# Nanobody design review: a KfrA DNA-binding domain protein

The target is a KfrA N-terminal DNA-binding domain-containing protein from an unclassified Microbacterium; the sequence used may cover only one domain. Its site is mostly helical, mixing charged side chains with small and hydrophobic ones, and takes in neighbouring loop residues.

Target sequence: MSIKPAAVSDDVFERVLAAIEVMAGSATLRRTKREIEKVAGLAHATVARAFAQDLREPTRYAINERFNALQGETGGLSAEGVEERNKDEQLEQGKERIKVLEGERAVHLQTIYALWLASQPDQSAAPIVRIKRPRSPNLQ

Starting nanobody (VHH): QVQLQESGGGLVQPGGSLRLSCAASGDNFVITRMGWYRQSPGKQRELVATIGILGTTKHVYSVKGRFTISRENAKNAWYLQMNSLKPEDTGVYYCHAALLGGSSSWGQGTQVTVSS

The two are predicted to dock like this:
Amino acid sequence: MSIKPAAVSDDVFERVLAAIEVMAGSATLRRTKREIEKVAGLAHATVARAFAQDLREPTRYAINERFNALQGETGGLSAEGVEERNKDEQLEQGKERIKVLEGERAVHLQTIYALWLASQPDQSAAPIVRIKRPRSPNLQ
Amino acid sequence: QVQLQESGGGLVQPGGSLRLSCAASGDNFVITRMGWYRQSPGKQRELVATIGILGTTKHVYSVKGRFTISRENAKNAWYLQMNSLKPEDTGVYYCHAALLGGSSSWGQGTQVTVSS
């Protein structure tokens, strides 16, 4: 039989709630409980107890509901972090598309050269013609 | 660095009213709880009223029904409406702000004197 833990003070709940609101308005703060600890100046155990108490006996502060709404679609990243992840994904998709297109071009050039060879008279002394692969563009 | 400025104190007759105001100014601050305290001659500073981030108020028993704390978040200001004043309400009234990081700030105090 466990002893019921001491109730978390209104001061703690108010600081957690204020931290969540600050984080919602910030482009740079991560949306994690660790960030709440830093912003509110609260120990890890104190923040953990506050969220646990609010979950067991929902409080008027509703910090679990508010934090889940804050974090939900970000995975804990800041607003800037989400934007950077999206840019990185678009760049990686673009690189993969370029690789596919370069492969298709190489096959097309080989086909053109083979068709050119097949259209030539049979001459075993004919010079070897080399086709240069196009340079990749500078992506800066 | 938060600076608090009180106003509205003064001399009033018993049964009269006063409205105290506190305005907070400064950079990079968030106030979680706003309050008023008073210090009567020969006594320690005591809580009069507080108002929390969700608007919940608390008043000490001796002022319940006579004093009302309120806030105006857009201005970082809070107020104490004091009605039906008694001589025992005489003292220096201080505004107080509890800050997000756990520190607090105090005003310089304003004198309230209730006397015939």
């Amino acid at each position: 039989m466990s002893i019921k833990p001491a109730a978390v003070s209104d001061d703690v709940f108010e600081r957690v709630l204020a931290a969540i609101e600050v984080m919602a308005g910030s482009a740079t703060l991560r949306r994690t409980k660790r960030e709440i600890e830093k912003v509110a100046g609260l120990a890890h155990a104190t923040v953990a107890r506050a969220f646990a108490q609010d979950l067991r006996e929902p409080t008027r502060y509703a910090i679990n509901e508010r934090f889940n709404a804050l974090q939900g679609e970000t995975g804990g990243l800041s607003a800037e972090g989400v934007e950077e992840r999206n840019k990185d994904e678009q760049l990686e998709q673009g690189k993969e598309r370029i690789k596919v297109l370069e492969g298709e071009r190489a096959v097309h050039l080989q086909t053109i050269y083979a068709l050119w060879l097949a259209s030539q008279p049979d001459q075993s002394a004919a010079p070897i013609v080399r086709i240069k692969r196009p340079r990749s563009p500078n992506l800066q | 660095q938060v600076q608090l400025q009180e106003s509205g104190g003064g001399l009033v007759q018993p049964g009269g009213s006063l409205r105290l105001s506190c305005a907070a100014s400064g950079d990079n601050f968030v106030i979680t709880r706003m309050g008023w305290y008073r210090q009567s001659p020969g006594k320690q500073r005591e809580l009069v009223a507080t108002i929390g981030i969700l608007g919940t108020t608390k008043h000490v028993y001796s002022v319940k029904g006579r004093f009302t704390i309120s806030r105006e978040n857009a201005k970082n200001a809070w107020y104490l409406q004091m009605n039906s004043l008694k001589p025992e309400d005489t003292g220096v009234y201080y505004c107080h702000a509890a800050l997000l990081g756990g520190s607090s700030s105090w005003g310089q105090g304003t004198q309230v004197t209730v006397s015939s």

Residues are numbered sequentially along each chain, not by an antibody scheme. All structures and binding effects here are computed predictions, not experimental measurements.

The starting design is the first lead. In CDR1, Thr32 rests against target Glu14 and Arg15, and Arg33 forms a salt bridge with Glu14. In CDR2, Ile53 and Leu54 cover target Glu14, Leu17, Ala18, Arg60 and Tyr61. In CDR3, Leu100 lies among target Arg15, Ala18, Ala19, Val39 and Ala40. Every substitution below is in the nanobody.

## 1. Arg33Phe

Arg33Phe is far less likely to bind than the starting design, by the model. The CDR1 arginine pairs with target Glu14, whereas the mutant has no reliable predicted placement. An uncharged ring cannot complement a carboxylate, so losing the salt bridge is the probable cause.

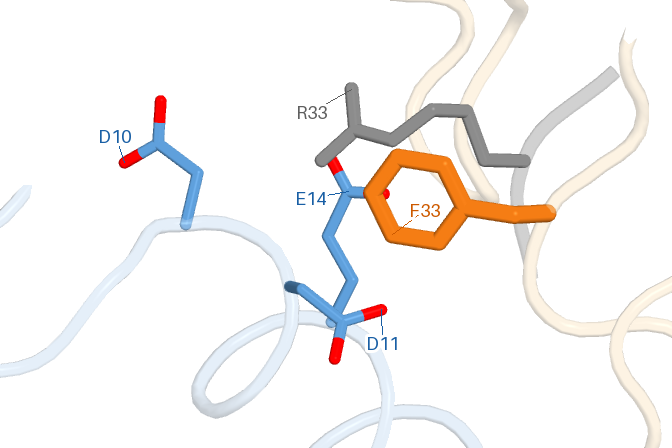
Arg33Phe beside target Asp10, Asp11 and Glu14, with the old side chain gray, the new one orange and target residues blue. Here and below, any dashes link polar atoms that lie close in one sampled model; the description keeps to bonds found in a majority of the models.

## 2. Thr32Ile/Gly102Ser

The model rates Thr32Ile/Gly102Ser less likely to bind than the current lead. Ile32 in CDR1 keeps threonine's contact with target Arg15 but loses Glu14. In CDR3, Ser102 adds a hydrogen bond to the target Gly41 backbone.

Elsewhere, the binder's Leu99 gains a backbone hydrogen bond to target Arg15, but its Ile53 and Leu100 lose theirs to Glu14 and Arg15. The rearrangement seems to cost more than it returns, though neither substitution is isolated.

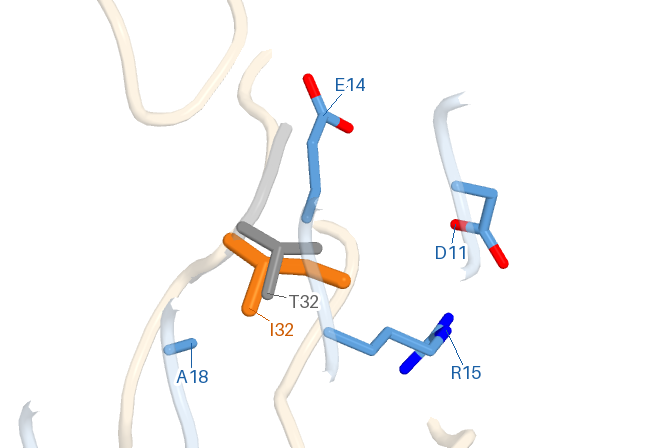
Thr32Ile near target Asp11, Glu14, Arg15 and Ala18.

## 3. Leu54Ala

With Leu54Ala, the modelled likelihood of binding falls sharply. The CDR2 leucine nestles against target Leu17, Arg60 and Tyr61, and the alanine mutant finds no dependable position. A methyl group is probably too short to cover this patch.

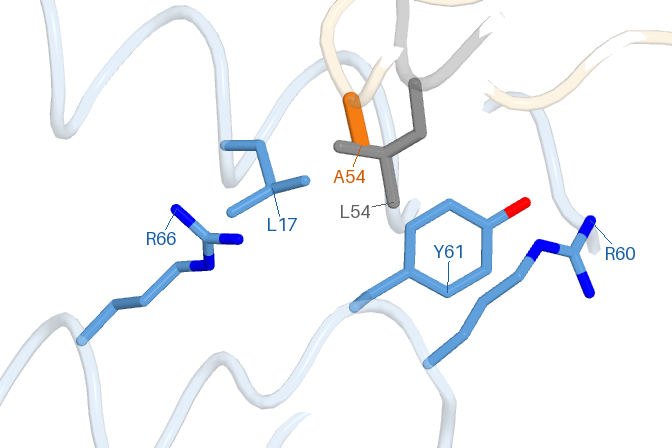
Leu54Ala with target Leu17, Arg60, Tyr61 and Arg66.

## 4. Thr56Ile/Leu100Phe

Thr56Ile/Leu100Phe is much less likely to bind in the model. Thr56 in CDR2 only grazes target Arg60, while Leu100 in CDR3 fits between Ala18, Ala19, Val39 and Ala40. The mutant's placement is uncertain. A rigid ring may crowd that hollow, but Ile56 could also contribute.

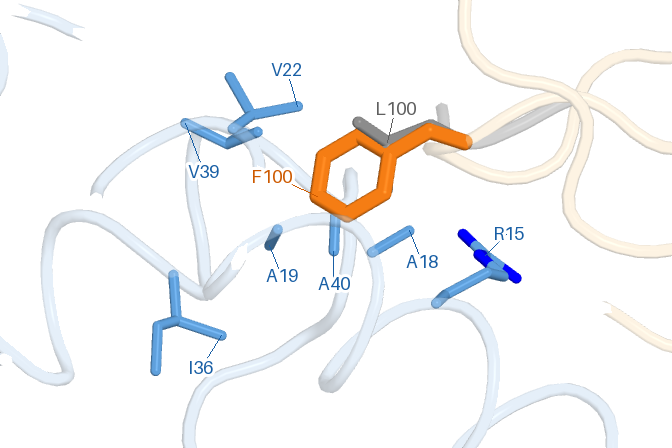
Leu100Phe, laid onto the earlier design's pose, among target Arg15, Ala18, Ala19, Val39 and Ala40.

## 5. Gly52Asn/Thr56Asn

Gly52Asn/Thr56Asn is more likely to bind, by the model, and becomes the current lead. Both CDR2 positions previously make only glancing contact. Now Asn52 lies against target Glu14 and hydrogen-bonds to it, while Asn56 hydrogen-bonds to target Arg60.

An amide can donate to a carboxylate or accept from an arginine, which suits these partners. Together the substitutions apparently outweigh the loss of binder Ile53's backbone bond to Glu14.

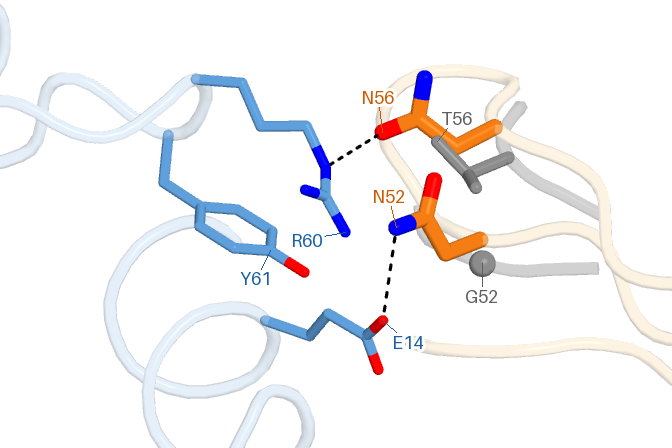
Gly52Asn/Thr56Asn with target Glu14, Arg60 and Tyr61.

## 6. Leu54Thr/Leu100Thr

Against the new lead, Leu54Thr/Leu100Thr is predicted to be far less likely to bind. One leucine covers the target's Leu17 and Tyr61 patch, and the other fills the hollow by Ala18 and Ala19. No convincing complex emerges with the threonines, which are shorter and more polar and presumably leave these surfaces poorly filled.

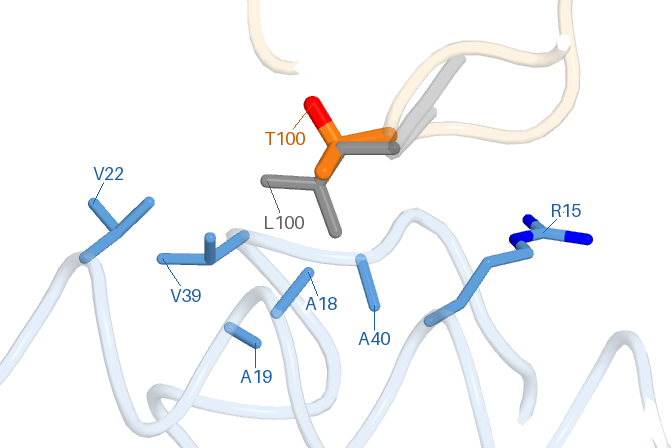
Leu100Thr, laid onto the earlier design's pose, near target Ala18, Ala19, Val39 and Ala40.

## 7. Leu54Ile/Lys58Asn

Leu54Ile/Lys58Asn leaves the modelled likelihood of binding about unchanged, so the lead stays. In CDR2, Ile54 retains target Arg60 and Tyr61 but loses Leu17, and Asn58 gives up lysine's salt bridge to target Asp10.

Meanwhile, binder Arg33 settles against target Glu14 and binder Asn52 gains a hydrogen bond to Tyr61, perhaps compensating. In this combination, isoleucine is tolerated and the Asp10 bridge is dispensable.

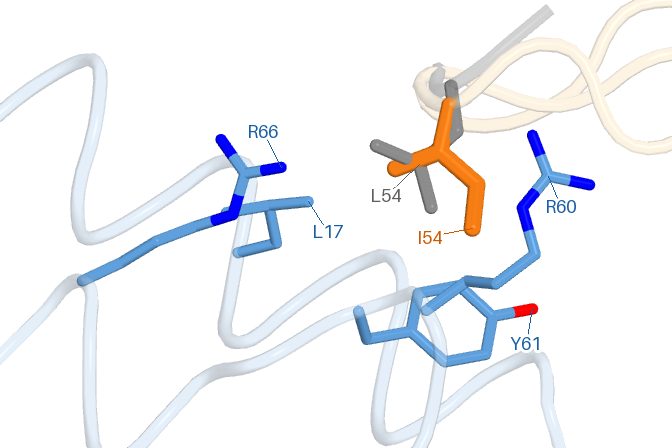
Leu54Ile beside target Leu17, Arg60, Tyr61 and Arg66.

## 8. Leu100Tyr

Leu100Tyr alone makes binding much less likely, according to the model. Leucine fits the hollow lined by target Ala18, Ala19, Val39 and Ala40, but the tyrosine mutant cannot be placed reliably. The ring is probably too bulky, and its hydroxyl is poorly matched to a nonpolar lining.

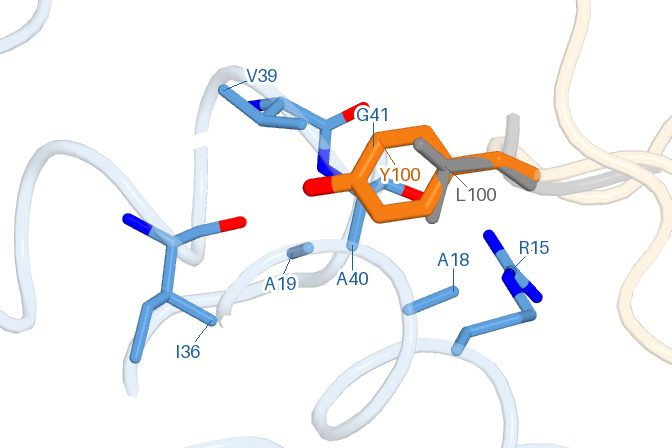
Leu100Tyr, laid onto the earlier design's pose, among target Ala18, Ala19, Ile36, Val39 and Ala40.

## 9. Ile53Val/Leu99His

For Ile53Val/Leu99His, the model finds binding far less likely. Ile53 in CDR2 spans target Glu14, Leu17 and Ala18, while the shorter valine keeps only Leu17. His99 in CDR3 brushes target Arg15, just as leucine does. The contacts point to lost packing at position 53, without clearing the histidine.

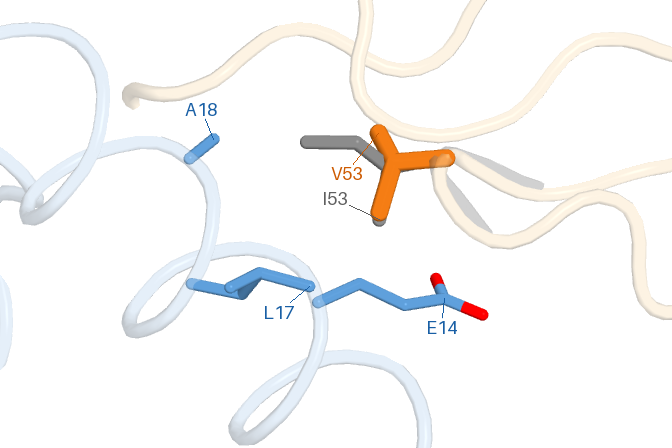
Ile53Val against target Glu14, Leu17 and Ala18.

## 10. Leu54Pro/Leu99Gln

Leu54Pro/Leu99Gln is also much less likely to bind by prediction, and it yields no trustworthy arrangement. Proline lacks leucine's reach toward target Leu17, Arg60 and Tyr61, and may distort CDR2. Since Leu99 hardly meets the target, position 54 is the stronger suspect.

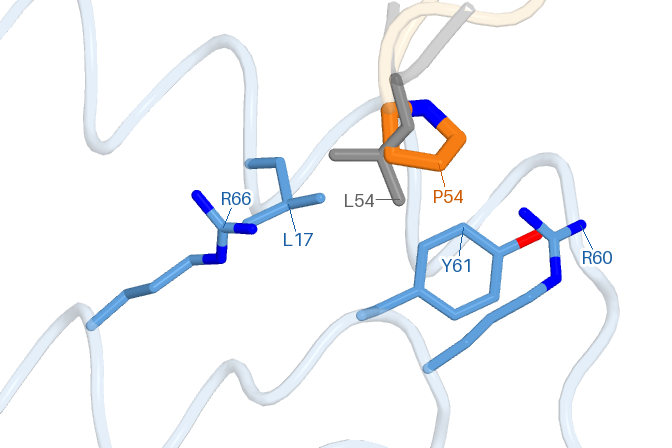
Leu54Pro with target Leu17, Arg60, Tyr61 and Arg66.

## 11. Arg33Trp/Leu54Ile

The model judges Arg33Trp/Leu54Ile far less likely to bind. In the current lead, Arg33 bridges to both target Asp11 and Glu14; the mutant has no settled position. Because Ile54 is tolerated in mutant 7, the likelier problem is a bulky, neutral tryptophan facing these acids.

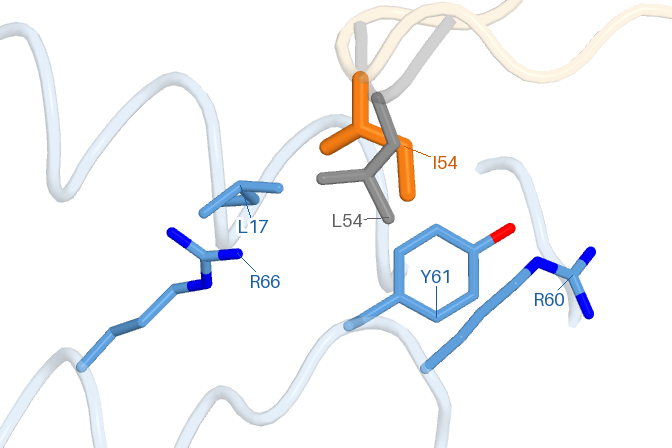
Leu54Ile, laid onto the earlier design's pose, near target Leu17, Arg60 and Tyr61.

## 12. Arg33Gln

Arg33Gln sharply lowers the predicted likelihood of binding, and the model cannot place it with confidence. Glutamine is flexible and polar, yet cannot reproduce the salt bridges to target Asp11 and Glu14. Hydrogen-bonding ability alone appears insufficient, suggesting that arginine's charge and reach matter.

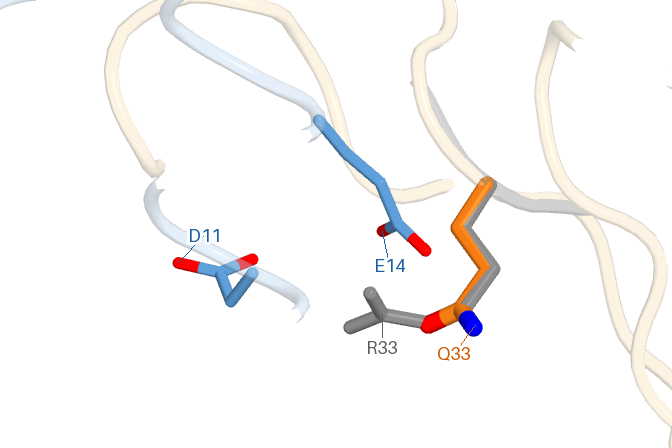
Arg33Gln, laid onto the earlier design's pose, facing target Asp11 and Glu14.

## 13. Gly101Gln

Gly101Gln is more likely to bind, by the model, and takes over as the current lead. This CDR3 position keeps its backbone hydrogen bond to target Arg15, and the new side chain adds one to the backbone of target Val39. Glutamine seems long enough to reach a main-chain partner while preserving the existing bond.

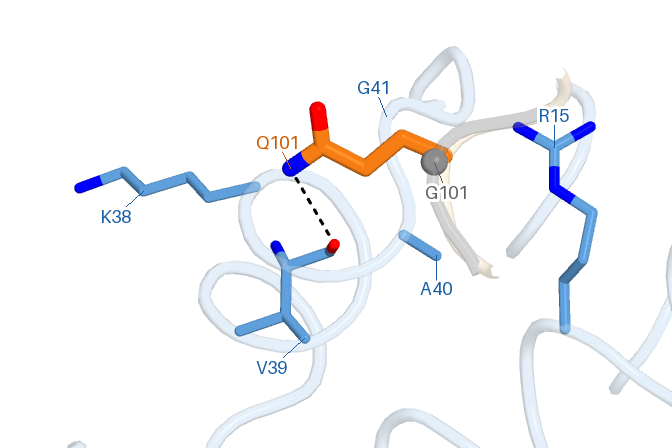
Gly101Gln near target Arg15, Lys38, Val39, Ala40 and Gly41.

## 14. Asn52Lys/Gln101Val

Compared with that lead, Asn52Lys/Gln101Val is far less likely to bind in the model, and its placement is unresolved. Valine cannot make glutamine's side-chain bond to target Val39. Lysine could in principle pair with target Glu14, but may be too long for asparagine's place. Either change could be responsible.

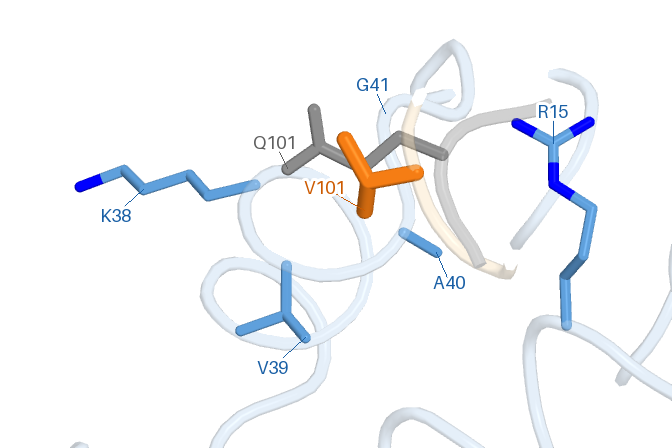
Gln101Val, laid onto the earlier design's pose, beside target Arg15, Val39 and Ala40.

## 15. Leu54Gln/Gly102Asn

Binding is predicted to be much less likely for Leu54Gln/Gly102Asn, which forms no credible complex. Glutamine puts a polar amide where leucine meets target Leu17 and Tyr61, a plausible mismatch. Gly102 only skims target Arg15, but replacing it could also restrict the CDR3 backbone.

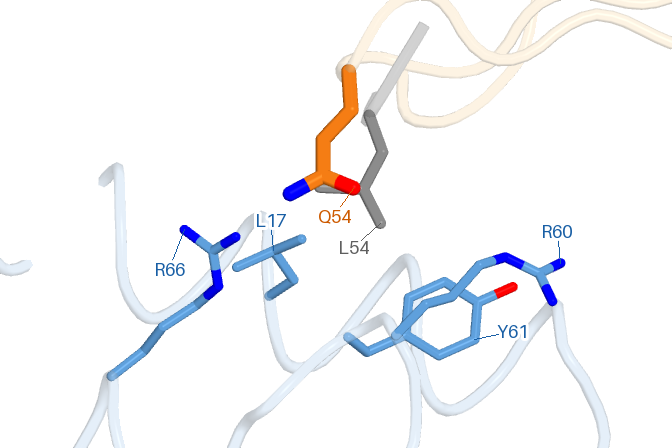
Leu54Gln, laid onto the earlier design's pose, with target Leu17, Arg60 and Tyr61.

## 16. Arg33Val/Leu54Ile

Arg33Val/Leu54Ile comes out of the model far less likely to bind. Val33 touches target Glu14, but the salt bridges to Asp11 and Glu14 are gone. Ile54 keeps target Leu17 and trades Arg60 and Tyr61 for Glu21.

Binder Ile53 also leaves Glu14, and binder Asn56 loses its bond to Arg60. This shift suggests that Arg33 helps hold the neighbouring CDR2 in register.

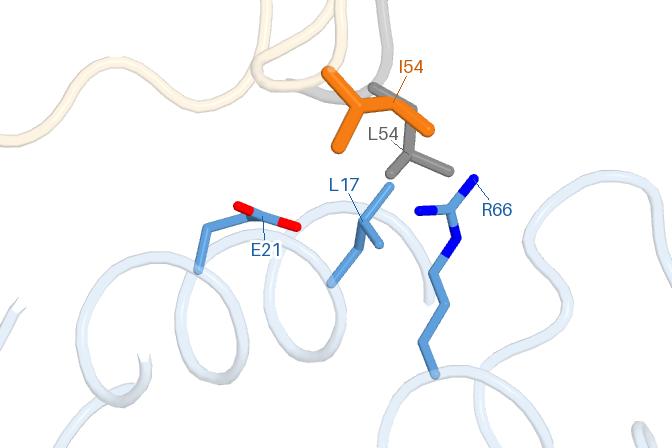
Leu54Ile, with the old binder laid onto the new pose, near target Leu17, Glu21 and Arg66.

## 17. Leu99Phe/Leu100Ile

By the model, Leu99Phe/Leu100Ile is more likely to bind, and it becomes the current lead. Phe99, like leucine, makes only slight contact with target Arg15. Ile100 keeps the backbone bond to Arg15 and still sits on target Ala18, Ala19 and Ala40, but no longer packs against Arg15 or Val39.

These contacts do not explain the gain, and neither substitution can take sole credit. Isoleucine does preserve leucine's size and hydrophobicity.

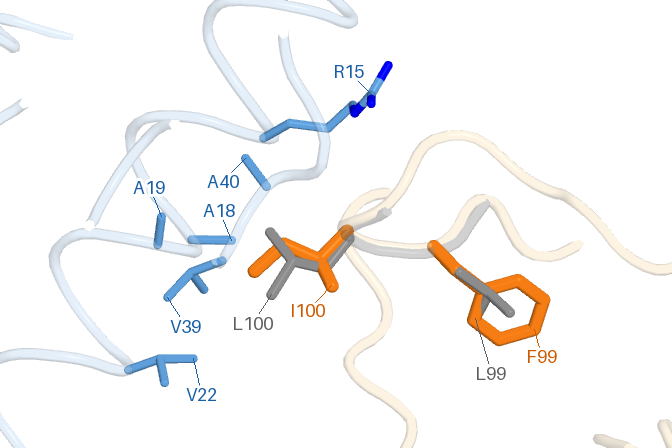
Leu99Phe/Leu100Ile with target Arg15, Ala18, Ala19, Val39 and Ala40.

## 18. Val30Trp/Phe99Gly

Val30Trp/Phe99Gly is less likely to bind than the current lead, the model predicts. Trp30 in CDR1 extends valine's contact with target Val22 to Glu21, while Gly99 remains marginal to target Arg15.

Binder Ile53 loses Glu21 and binder Ile100 loses Ala40, although Lys58 on the binder moves away from the like charge of target Arg60. Tryptophan may displace Ile53, or glycine may loosen CDR3.

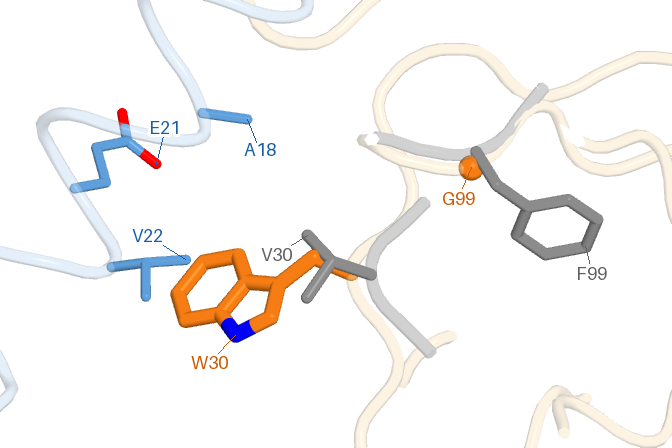
Val30Trp/Phe99Gly with target Ala18, Glu21 and Val22.

## The resulting design

The best design overall is mutant 17, carrying Gly52Asn/Thr56Asn/Leu99Phe/Leu100Ile/Gly101Gln. The model places it confidently and rates it far more likely to bind than the starting nanobody.

Final sequence: QVQLQESGGGLVQPGGSLRLSCAASGDNFVITRMGWYRQSPGKQRELVATINILGNTKHVYSVKGRFTISRENAKNAWYLQMNSLKPEDTGVYYCHAAFIQGSSSWGQGTQVTVSS

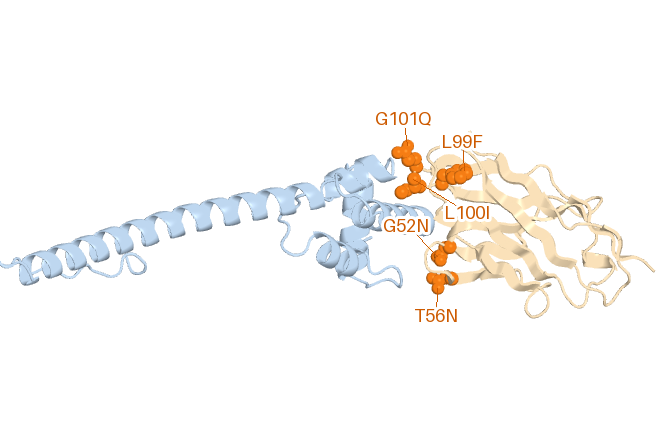
The whole final complex, with the target pale blue, the binder pale orange and side chains that differ from the start as orange spheres.

## What this target wants

The predictions favor arginine at binder position 33, facing target Asp11 and Glu14, with aliphatic side chains on the surrounding hydrophobic surfaces. Isoleucine suits position 53, over target Leu17 and Ala18. Leucine suits position 54, against target Leu17, Arg60 and Tyr61, with isoleucine tolerated in one combination. Position 100 takes isoleucine or leucine in the hollow by target Ala18, Ala19 and Ala40, with its backbone bonded to Arg15.

Around this core, the model favors amides: binder Asn52 and Asn56, tested together, for target Glu14 and Arg60, and binder Gln101 for the target Val39 backbone. Phe99 is supported only alongside Ile100, and the binder's Lys58 bridge to target Asp10 appears optional.

The predictions argue against neutral residues at binder position 33, small or polar ones at 54, and aromatic rings at 100. Shortening Ile53 or Leu100 also looks risky, though those changes appear only in double mutants. They give little reason to pursue a new peripheral contact that disturbs the core.